A phenylalanine, displayed on a β-strand among charged and polar neighbours, was the most distinctive residue of the site studied here. The target was a putative pterin-4-alpha-carbinolamine dehydratase from Cyanobacteriota, and the binder was an antibody Fv. No structure or effect described here was measured; all were derived by comparing computed models of the complex.

The target sequence was: MSNSQTSNSQLSEAELKKALGELSGWSIEAGKLHRQYQFKSFVEAFGFMSSLALVAESMGHHPEWFNVYNRVTIDLTTHDAGGITAKDVELARKANQLAK

The starting binder was: VH: EVQLQQSGAELVKPGASVKLSCTASGFKITLYYIHWVKQRPEQGLEWIGRILPLLDKTRYDPKFQGKATITADTSSNSAYLQVSSLTSEDTAVYYCARLTRAPNAKQYWGQGTSVTVSS VL: DIQMTQTTSSLSASLGDRVTISCRASQDIGIDLNWYQQKPDGTVKLLIYYASFLESGVPSRFSGSGSGTDYSLTISNLEQEDVATYFCQQWGDEPWTFGGGTKLEIK

Modelled complex:
Amino acid sequence: MSNSQTSNSQLSEAELKKALGELSGWSIEAGKLHRQYQFKSFVEAFGFMSSLALVAESMGHHPEWFNVYNRVTIDLTTHDAGGITAKDVELARKANQLAK
Amino acid sequence: EVQLQQSGAELVKPGASVKLSCTASGFKITLYYIHWVKQRPEQGLEWIGRILPLLDKTRYDPKFQGKATITADTSSNSAYLQVSSLTSEDTAVYYCARLTRAPNAKQYWGQGTSVTVSS
Amino acid sequence: DIQMTQTTSSLSASLGDRVTISCRASQDIGIDLNWYQQKPDGTVKLLIYYASFLESGVPSRFSGSGSGTDYSLTISNLEQEDVATYFCQQWGDEPWTFGGGTKLEIK
Repeated sequence: MSNSQTSNSQLSEAELKKALGELSGWSIEAGKLHRQYQFKSFVEAFGFMSSLALVAESMGHHPEWFNVYNRVTIDLTTHDAGGITAKDVELARKANQLAK
Repeated sequence: EVQLQQSGAELVKPGASVKLSCTASGFKITLYYIHWVKQRPEQGLEWIGRILPLLDKTRYDPKFQGKATITADTSSNSAYLQVSSLTSEDTAVYYCARLTRAPNAKQYWGQGTSVTVSS
Repeated sequence: DIQMTQTTSSLSASLGDRVTISCRASQDIGIDLNWYQQKPDGTVKLLIYYASFLESGVPSRFSGSGSGTDYSLTISNLEQEDVATYFCQQWGDEPWTFGGGTKLEIK
């Protein structure tokens, strides 16, 4: 059993504050976890997106994202939960790892 | 329905302070940046600053640092702009707005509050 | 600070016309540019974000273009409801800054 809060629960304000302190470069925009990544080239941006897509698929949890040339903007939320969950935080952490 | 309702027009004397309110309905302000924008008569728009209520985190245009103070009260779902040491340069319409850099999120502007500083 | 310049302060055009409003940034802001419409009653509305993307609910006769330092807003098939002042705004760096505005009137 996953605890029921892990799959369908919004993070509390305290939990969200703690997560933001650990997620370098991430912020809140319009109720979602948000980060903009800027790469040196489109190839690097697309490579990053390709790698993150595989992680997202393996987690069964997918980002809202936008790419123009070397810039990737990512917004994370869990629609079924109506807000930000632990899955959003984990995907944000993976994105940071992949962008290094 | 998302709305930002601003407080009514103010007529104030030079040297005083004024505190303007912006109350949100249709969403909770906690996870949204609330911005304040100034528009002097027949002039353009000037960004004053913003607050993220979750973190009580503010940012200001340097020319408003010390002049403007932005606060929020999540219990009343409201943001506030205080403008101190008023001069004729502060006569303007002040807007609050829910602005975002997220591409799929909508922006909303309040109706504006007119502040007139009279000598 | 990044200066945003709209060299045309006012335009007068006829119903059905195509008009183009220009905006220039003092430094490269990529696509970090919005266009806003301010109606005569003071109502402000986002039209275009990321320089060229149409906000939902905005008529398709509005379009934006440009990147880097030079941007344009084009209104095709001008309608009476388009009487307004149009502002560009950059958000590539804080403080966010606006152009001086272009007032559009129908003759």

Residues were numbered sequentially along each chain rather than by an antibody convention. Binder residues carry the prefix HC (heavy chain) or LC (light chain), and unprefixed residues belong to the target.

At the outset, CDR-H1 and CDR-H2 lay against a helix bearing Glu13, Leu16 and Lys17, and against the strand and turn from Ile28 to Gly31. CDR-H3 reached Glu29 and the phenylalanine, Phe66, while the light chain covered Phe66, Val68 and Arg71. Each mutant was compared with the template, meaning the best design up to that point.

The HC R101K mutant, in CDR-H3, was predicted to bind more tightly than the template. The arginine had packed against Glu29, forming a salt bridge and a backbone hydrogen bond with it. Lysine kept the packing, the hydrogen bond and the positive charge, but not the salt bridge, so the contacts did not explain the gain. This mutant became the template.

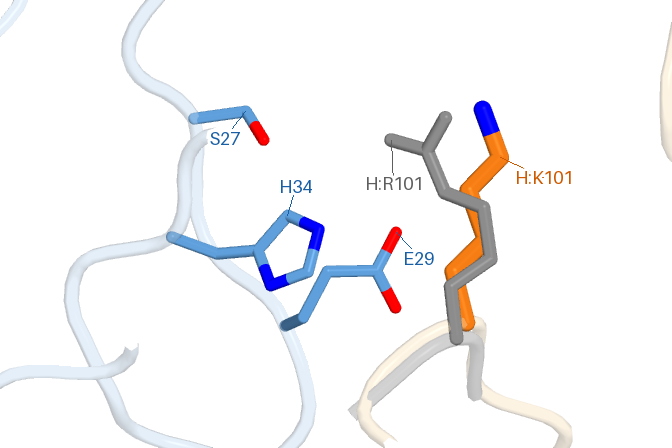
HC R101K beside Ser27, Glu29 and His34, with the old side chain in gray, the new one in orange and target residues in blue. Only one of the repeated predictions is pictured each time, with dashes for its possible hydrogen bonds; the description keeps to bonds found in a majority of the models.

Predicted binding after HC T100I was greatly reduced. This CDR-H3 threonine had hydrogen-bonded to Glu29, whereas isoleucine only grazed it, and HC Pro103 also lost its packing on Phe66. A carboxylate is probably better served by a hydroxyl than by a hydrocarbon, and the threonine was retained.

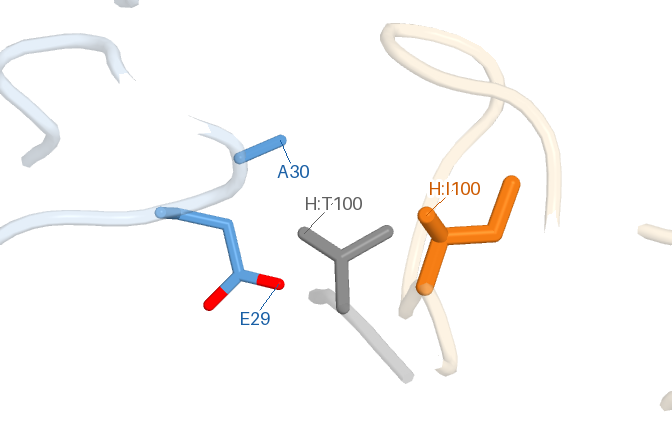
HC T100I with Glu29 and Ala30.

The binder bearing HC Y32F, in CDR-H1, performed like the template in the models and was not adopted. Both rings packed on Ala30 and Gly31, suggesting that the tyrosine hydroxyl contributed little.

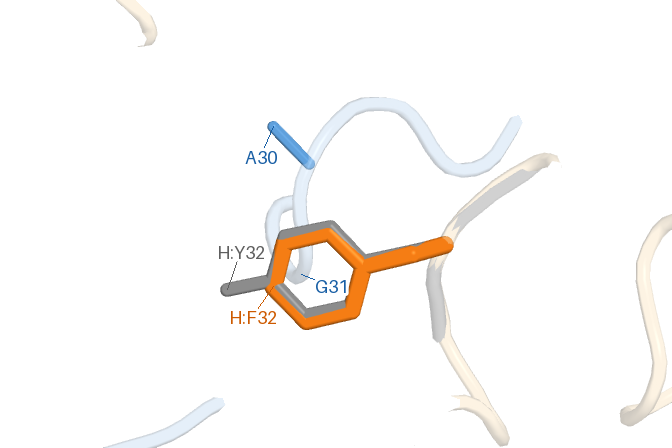
HC Y32F with Ala30 and Gly31.

HC L31S, at the adjacent position, was predicted to be highly detrimental to binding. Serine preserved the backbone-to-backbone hydrogen bond with Gly31 but gave up the leucine's packing on Leu16 and Gly31. The main-chain bond apparently could not suffice without a nonpolar side chain bridging helix and turn, and the leucine stayed.

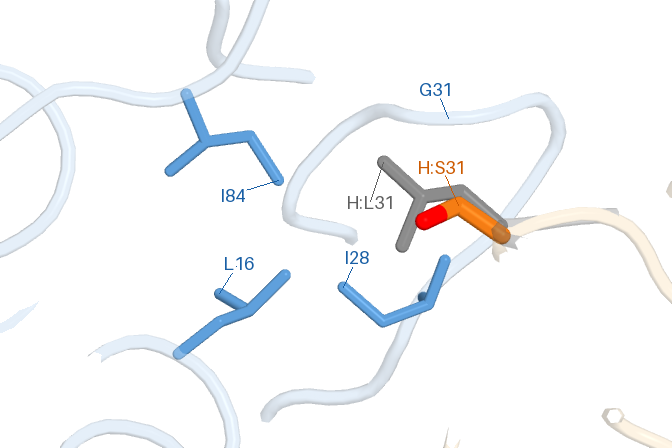
HC L31S with Leu16, Ile28, Gly31 and Ile84.

LC D32N, in CDR-L1, left a much weaker predicted binder and was discarded. The aspartate had formed a salt bridge with Arg71; asparagine, similar in shape but neutral, hydrogen-bonded to Gln36 instead. Elsewhere, LC Ile31 gained packing on Phe66 and LC Tyr50 on Thr73, while HC Tyr32 lost Gly31. The new contacts seemingly fell well short of replacing the ion pair.

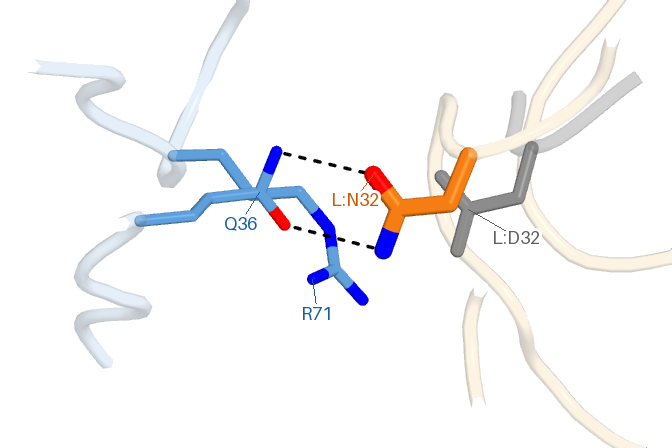
LC D32N with Gln36 and Arg71.

The LC I31Q mutant was modelled as binding more weakly than the template. Isoleucine had packed on Val68, which glutamine scarcely reached, although the backbone of LC Gly30 gained a hydrogen bond to Arg71. The valine probably favoured a branched, nonpolar partner, and the isoleucine was kept.

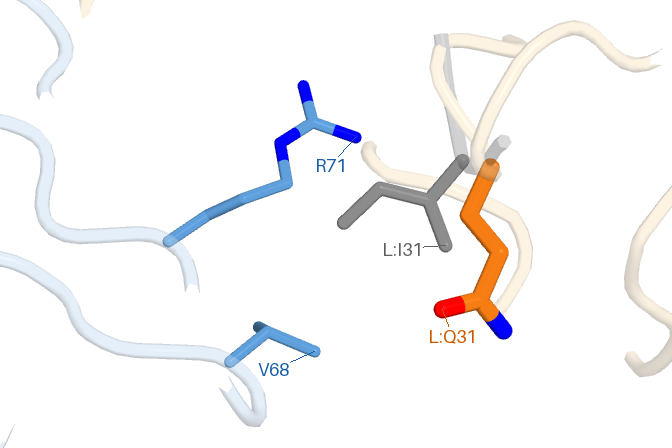
LC I31Q with Val68 and Arg71.

After HC L99R, in CDR-H3, computed binding fell sharply, and the edit was dropped. Leucine and arginine alike made only marginal contact with Glu29, and HC Leu31 even gained packing on Ile28. The contacts thus left the loss unexplained, though a long, charged side chain may have been hard to accommodate at the base of the loop.

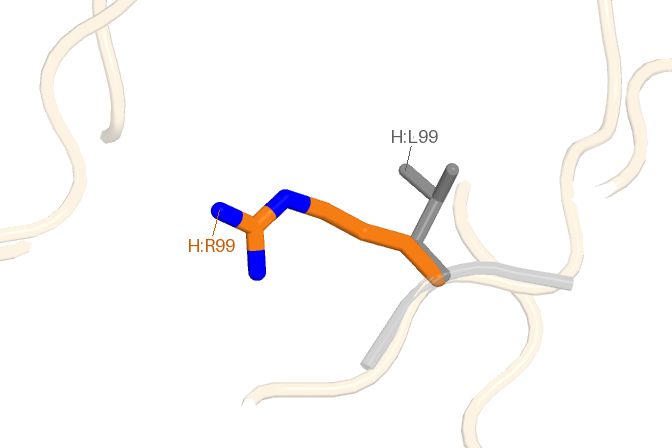
HC L99R, with no target residue close enough to be drawn.

The binder bearing LC D32S underperformed the template by a wide predicted margin and was set aside. Serine lost the salt bridge to Arg71 and found no stable partner, while HC Tyr32 again slipped from Gly31. As with asparagine, polarity without charge appeared insufficient.

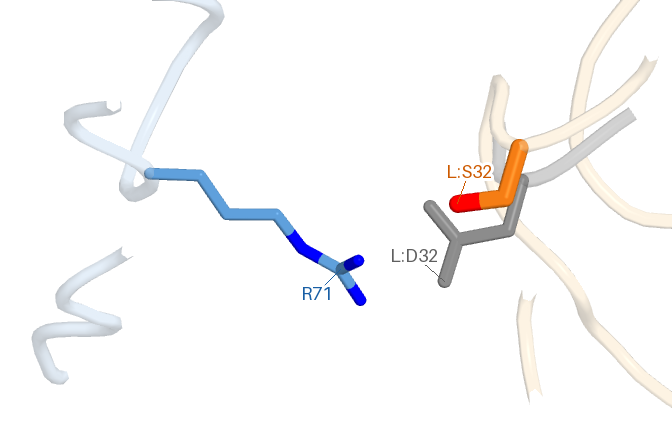
LC D32S with Arg71.

LC G30F, also in CDR-L1, was predicted to benefit binding. Glycine had made no lasting contact, whereas phenylalanine packed on Val68 and Arg71. In addition, LC Ile31 gained packing on Phe66, and HC Pro103 lost it. An aromatic ring can lie against both a valine and the flat guanidinium of an arginine, so it plausibly filled unused surface. The edit joined HC R101K in the template.

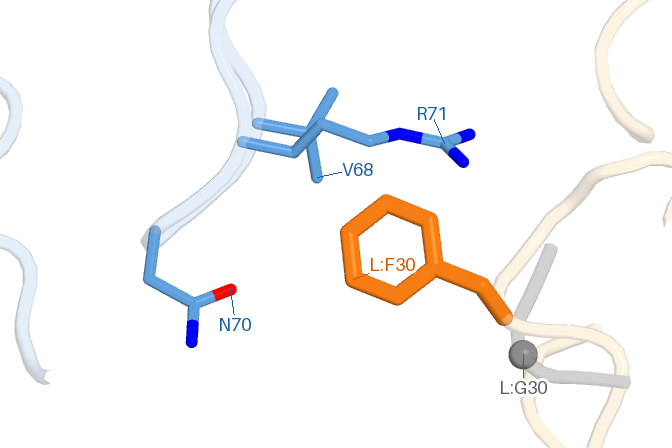
LC G30F with Val68, Asn70 and Arg71.

LC D32G left the binder far weaker in the models and was not retained. Glycine made no persistent contact with the target, and nothing else at the interface was lost. The Arg71 salt bridge, absent from every substitution at this position, was the likeliest common cause.

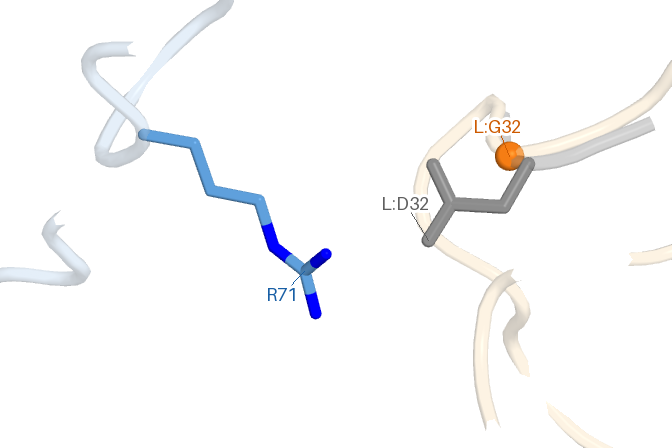
LC D32G with Arg71.

The HC P103L mutant, in CDR-H3, was expected to bind more tightly than the template. By this stage the proline only brushed Phe66, Thr73 and Asp75. Leucine packed on Trp65, Phe66 and Asp75, its backbone hydrogen-bonded to Lys32 and Asp75, and HC Ala102 came to rest against Glu29. Replacing proline frees a backbone NH and relaxes the main chain, so the gain may have reflected both a better-seated loop and a longer nonpolar reach. The edit was carried forward.

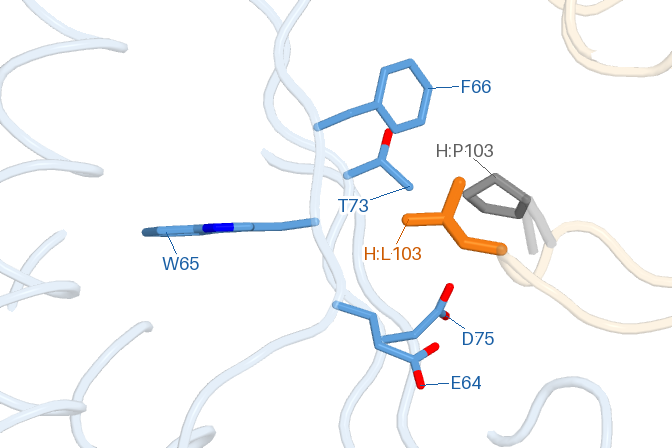
HC P103L with Glu64, Trp65, Phe66, Thr73 and Asp75.

Predicted binding after HC Y33F, in CDR-H1, was essentially unchanged, as was the template. Phenylalanine packed on Glu29 just as tyrosine had, implying that this hydroxyl was also dispensable.

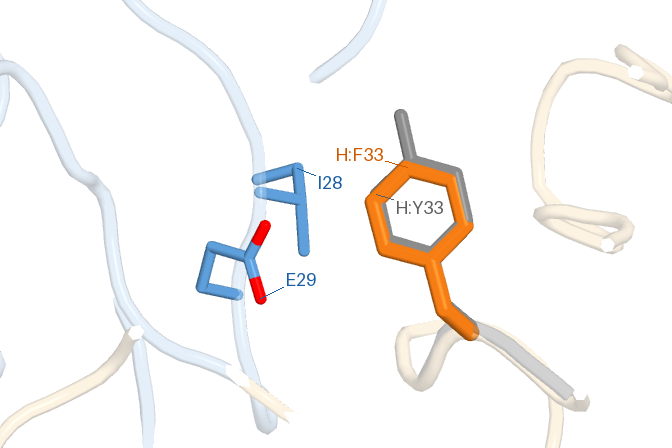
HC Y33F with Ile28 and Glu29.

The binder bearing HC Y32N performed about as well as the template in the predictions and did not replace it. The tyrosine now packed only on Ala30, and the smaller asparagine did the same. Even the ring therefore seemed unnecessary here.

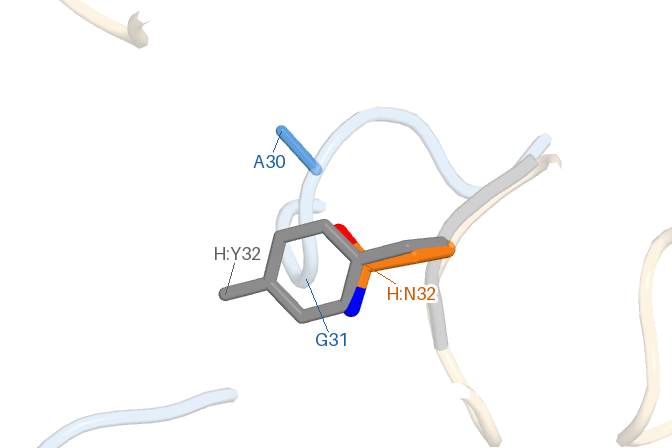
HC Y32N with Ala30 and Gly31.

HC T100V was computed to be detrimental and was not kept. Valine, nearly the same shape as threonine, maintained the packing on Ala30 seen in this template but could not hydrogen-bond to Glu29. HC Leu103 gained contact with Glu64, and LC Ile31 lost Phe66. Together with the isoleucine mutant, this pointed to the hydroxyl as the useful feature.

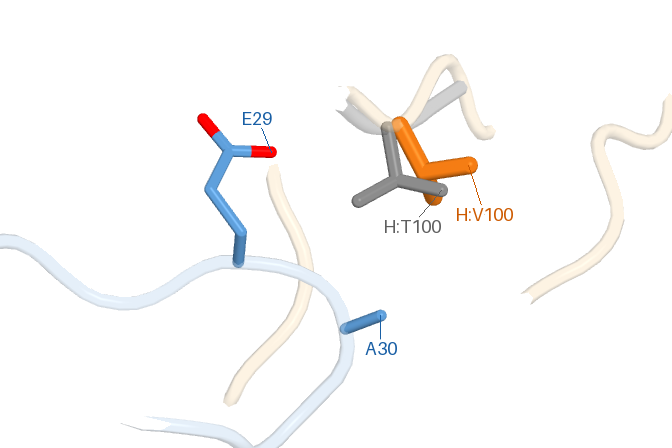
HC T100V with Glu29 and Ala30.

LC I31H left a markedly weaker predicted binder and was rejected. Isoleucine had packed on Phe66 and Val68, but histidine made only glancing contact with Val68, and LC Phe30 lost its own packing on that valine. Like glutamine, the polar ring seemed a poor match for this hydrophobic patch.

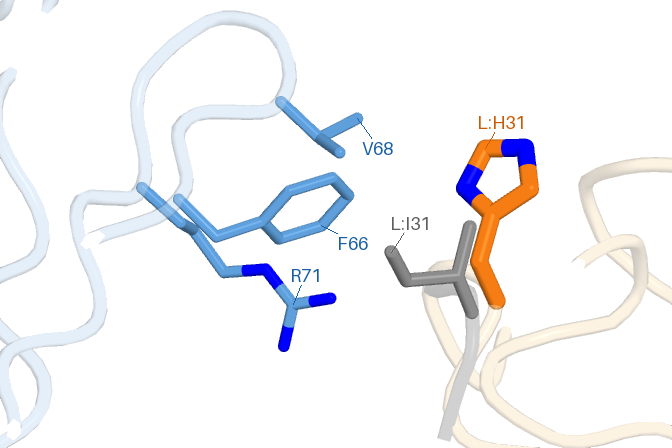
LC I31H with Phe66, Val68 and Arg71.

The HC Y33H mutant and the template were predicted to bind about equally, so the tyrosine remained. Histidine exchanged packing on Glu29 for a hydrogen bond to the backbone of Ile28, and the two interactions may have been of similar worth.

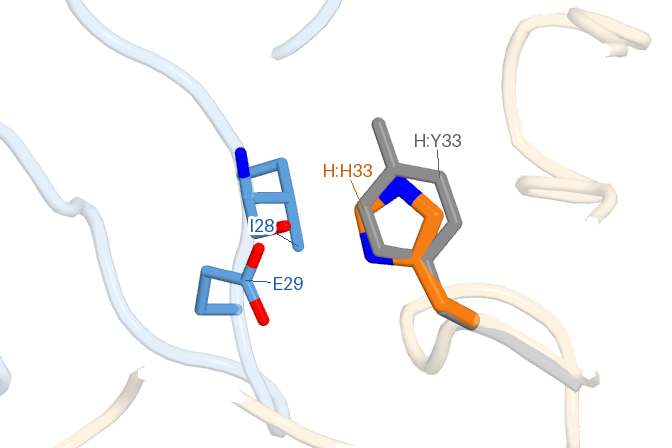
HC Y33H with Ile28 and Glu29.

Modelled binding after HC T30D, in CDR-H1, was about the same, and the edit was not taken up. Threonine had packed on Glu13, while aspartate, of like charge to the glutamate, made no steady contact. Packing was also lost between HC Leu31 and Gly31, HC Tyr33 and Glu29, and HC Leu54 and Leu16. The contacts did not reveal why these losses were tolerated.

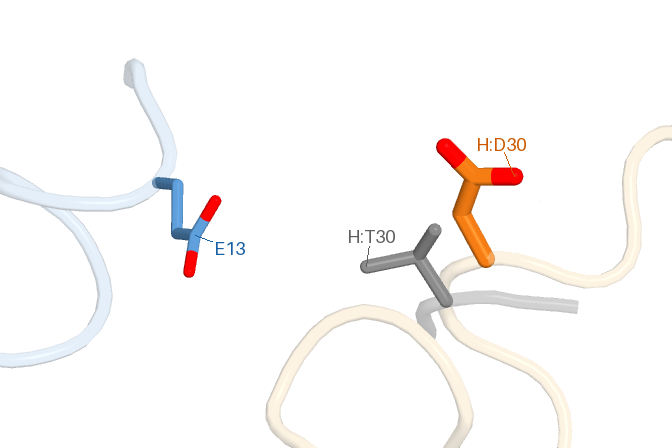
HC T30D with Glu13.

The best design overall was HC R101K + HC P103L + LC G30F. It was predicted to bind far better than the starting Fv, and its interface was modelled with confidence.

Its sequence was: VH: EVQLQQSGAELVKPGASVKLSCTASGFKITLYYIHWVKQRPEQGLEWIGRILPLLDKTRYDPKFQGKATITADTSSNSAYLQVSSLTSEDTAVYYCARLTKALNAKQYWGQGTSVTVSS VL: DIQMTQTTSSLSASLGDRVTISCRASQDIFIDLNWYQQKPDGTVKLLIYYASFLESGVPSRFSGSGSGTDYSLTISNLEQEDVATYFCQQWGDEPWTFGGGTKLEIK

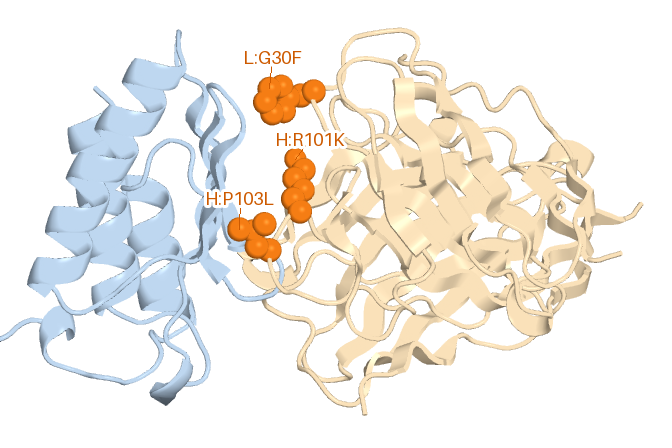
The final complex, with the target in pale blue, the binder in pale orange and the side chains that differ from the start as orange spheres.

Taken together, the predictions favoured nonpolar packing anchored by specific polar partners. The surface around Phe66 and Val68 was best served by an aromatic ring at LC 30, isoleucine at LC 31 and leucine rather than proline at HC 103, while Leu16 called for a leucine-like side chain at HC 31. Arg71 favoured a carboxylate at LC 32, and Glu29 a hydroxyl at HC 100, with lysine preferred over arginine at HC 101. HC 30, 32 and 33 tolerated the substitutions tried. The contacts of HC Leu52, HC Leu54 and HC Leu55 with Ile28 and the helix, and of LC Tyr50 and LC Phe53 with Phe66, persisted but were not tested. The models argued against neutralising LC Asp32, removing the hydroxyl of HC Thr100, placing polar side chains at position 31 of either chain, and introducing arginine at HC 99.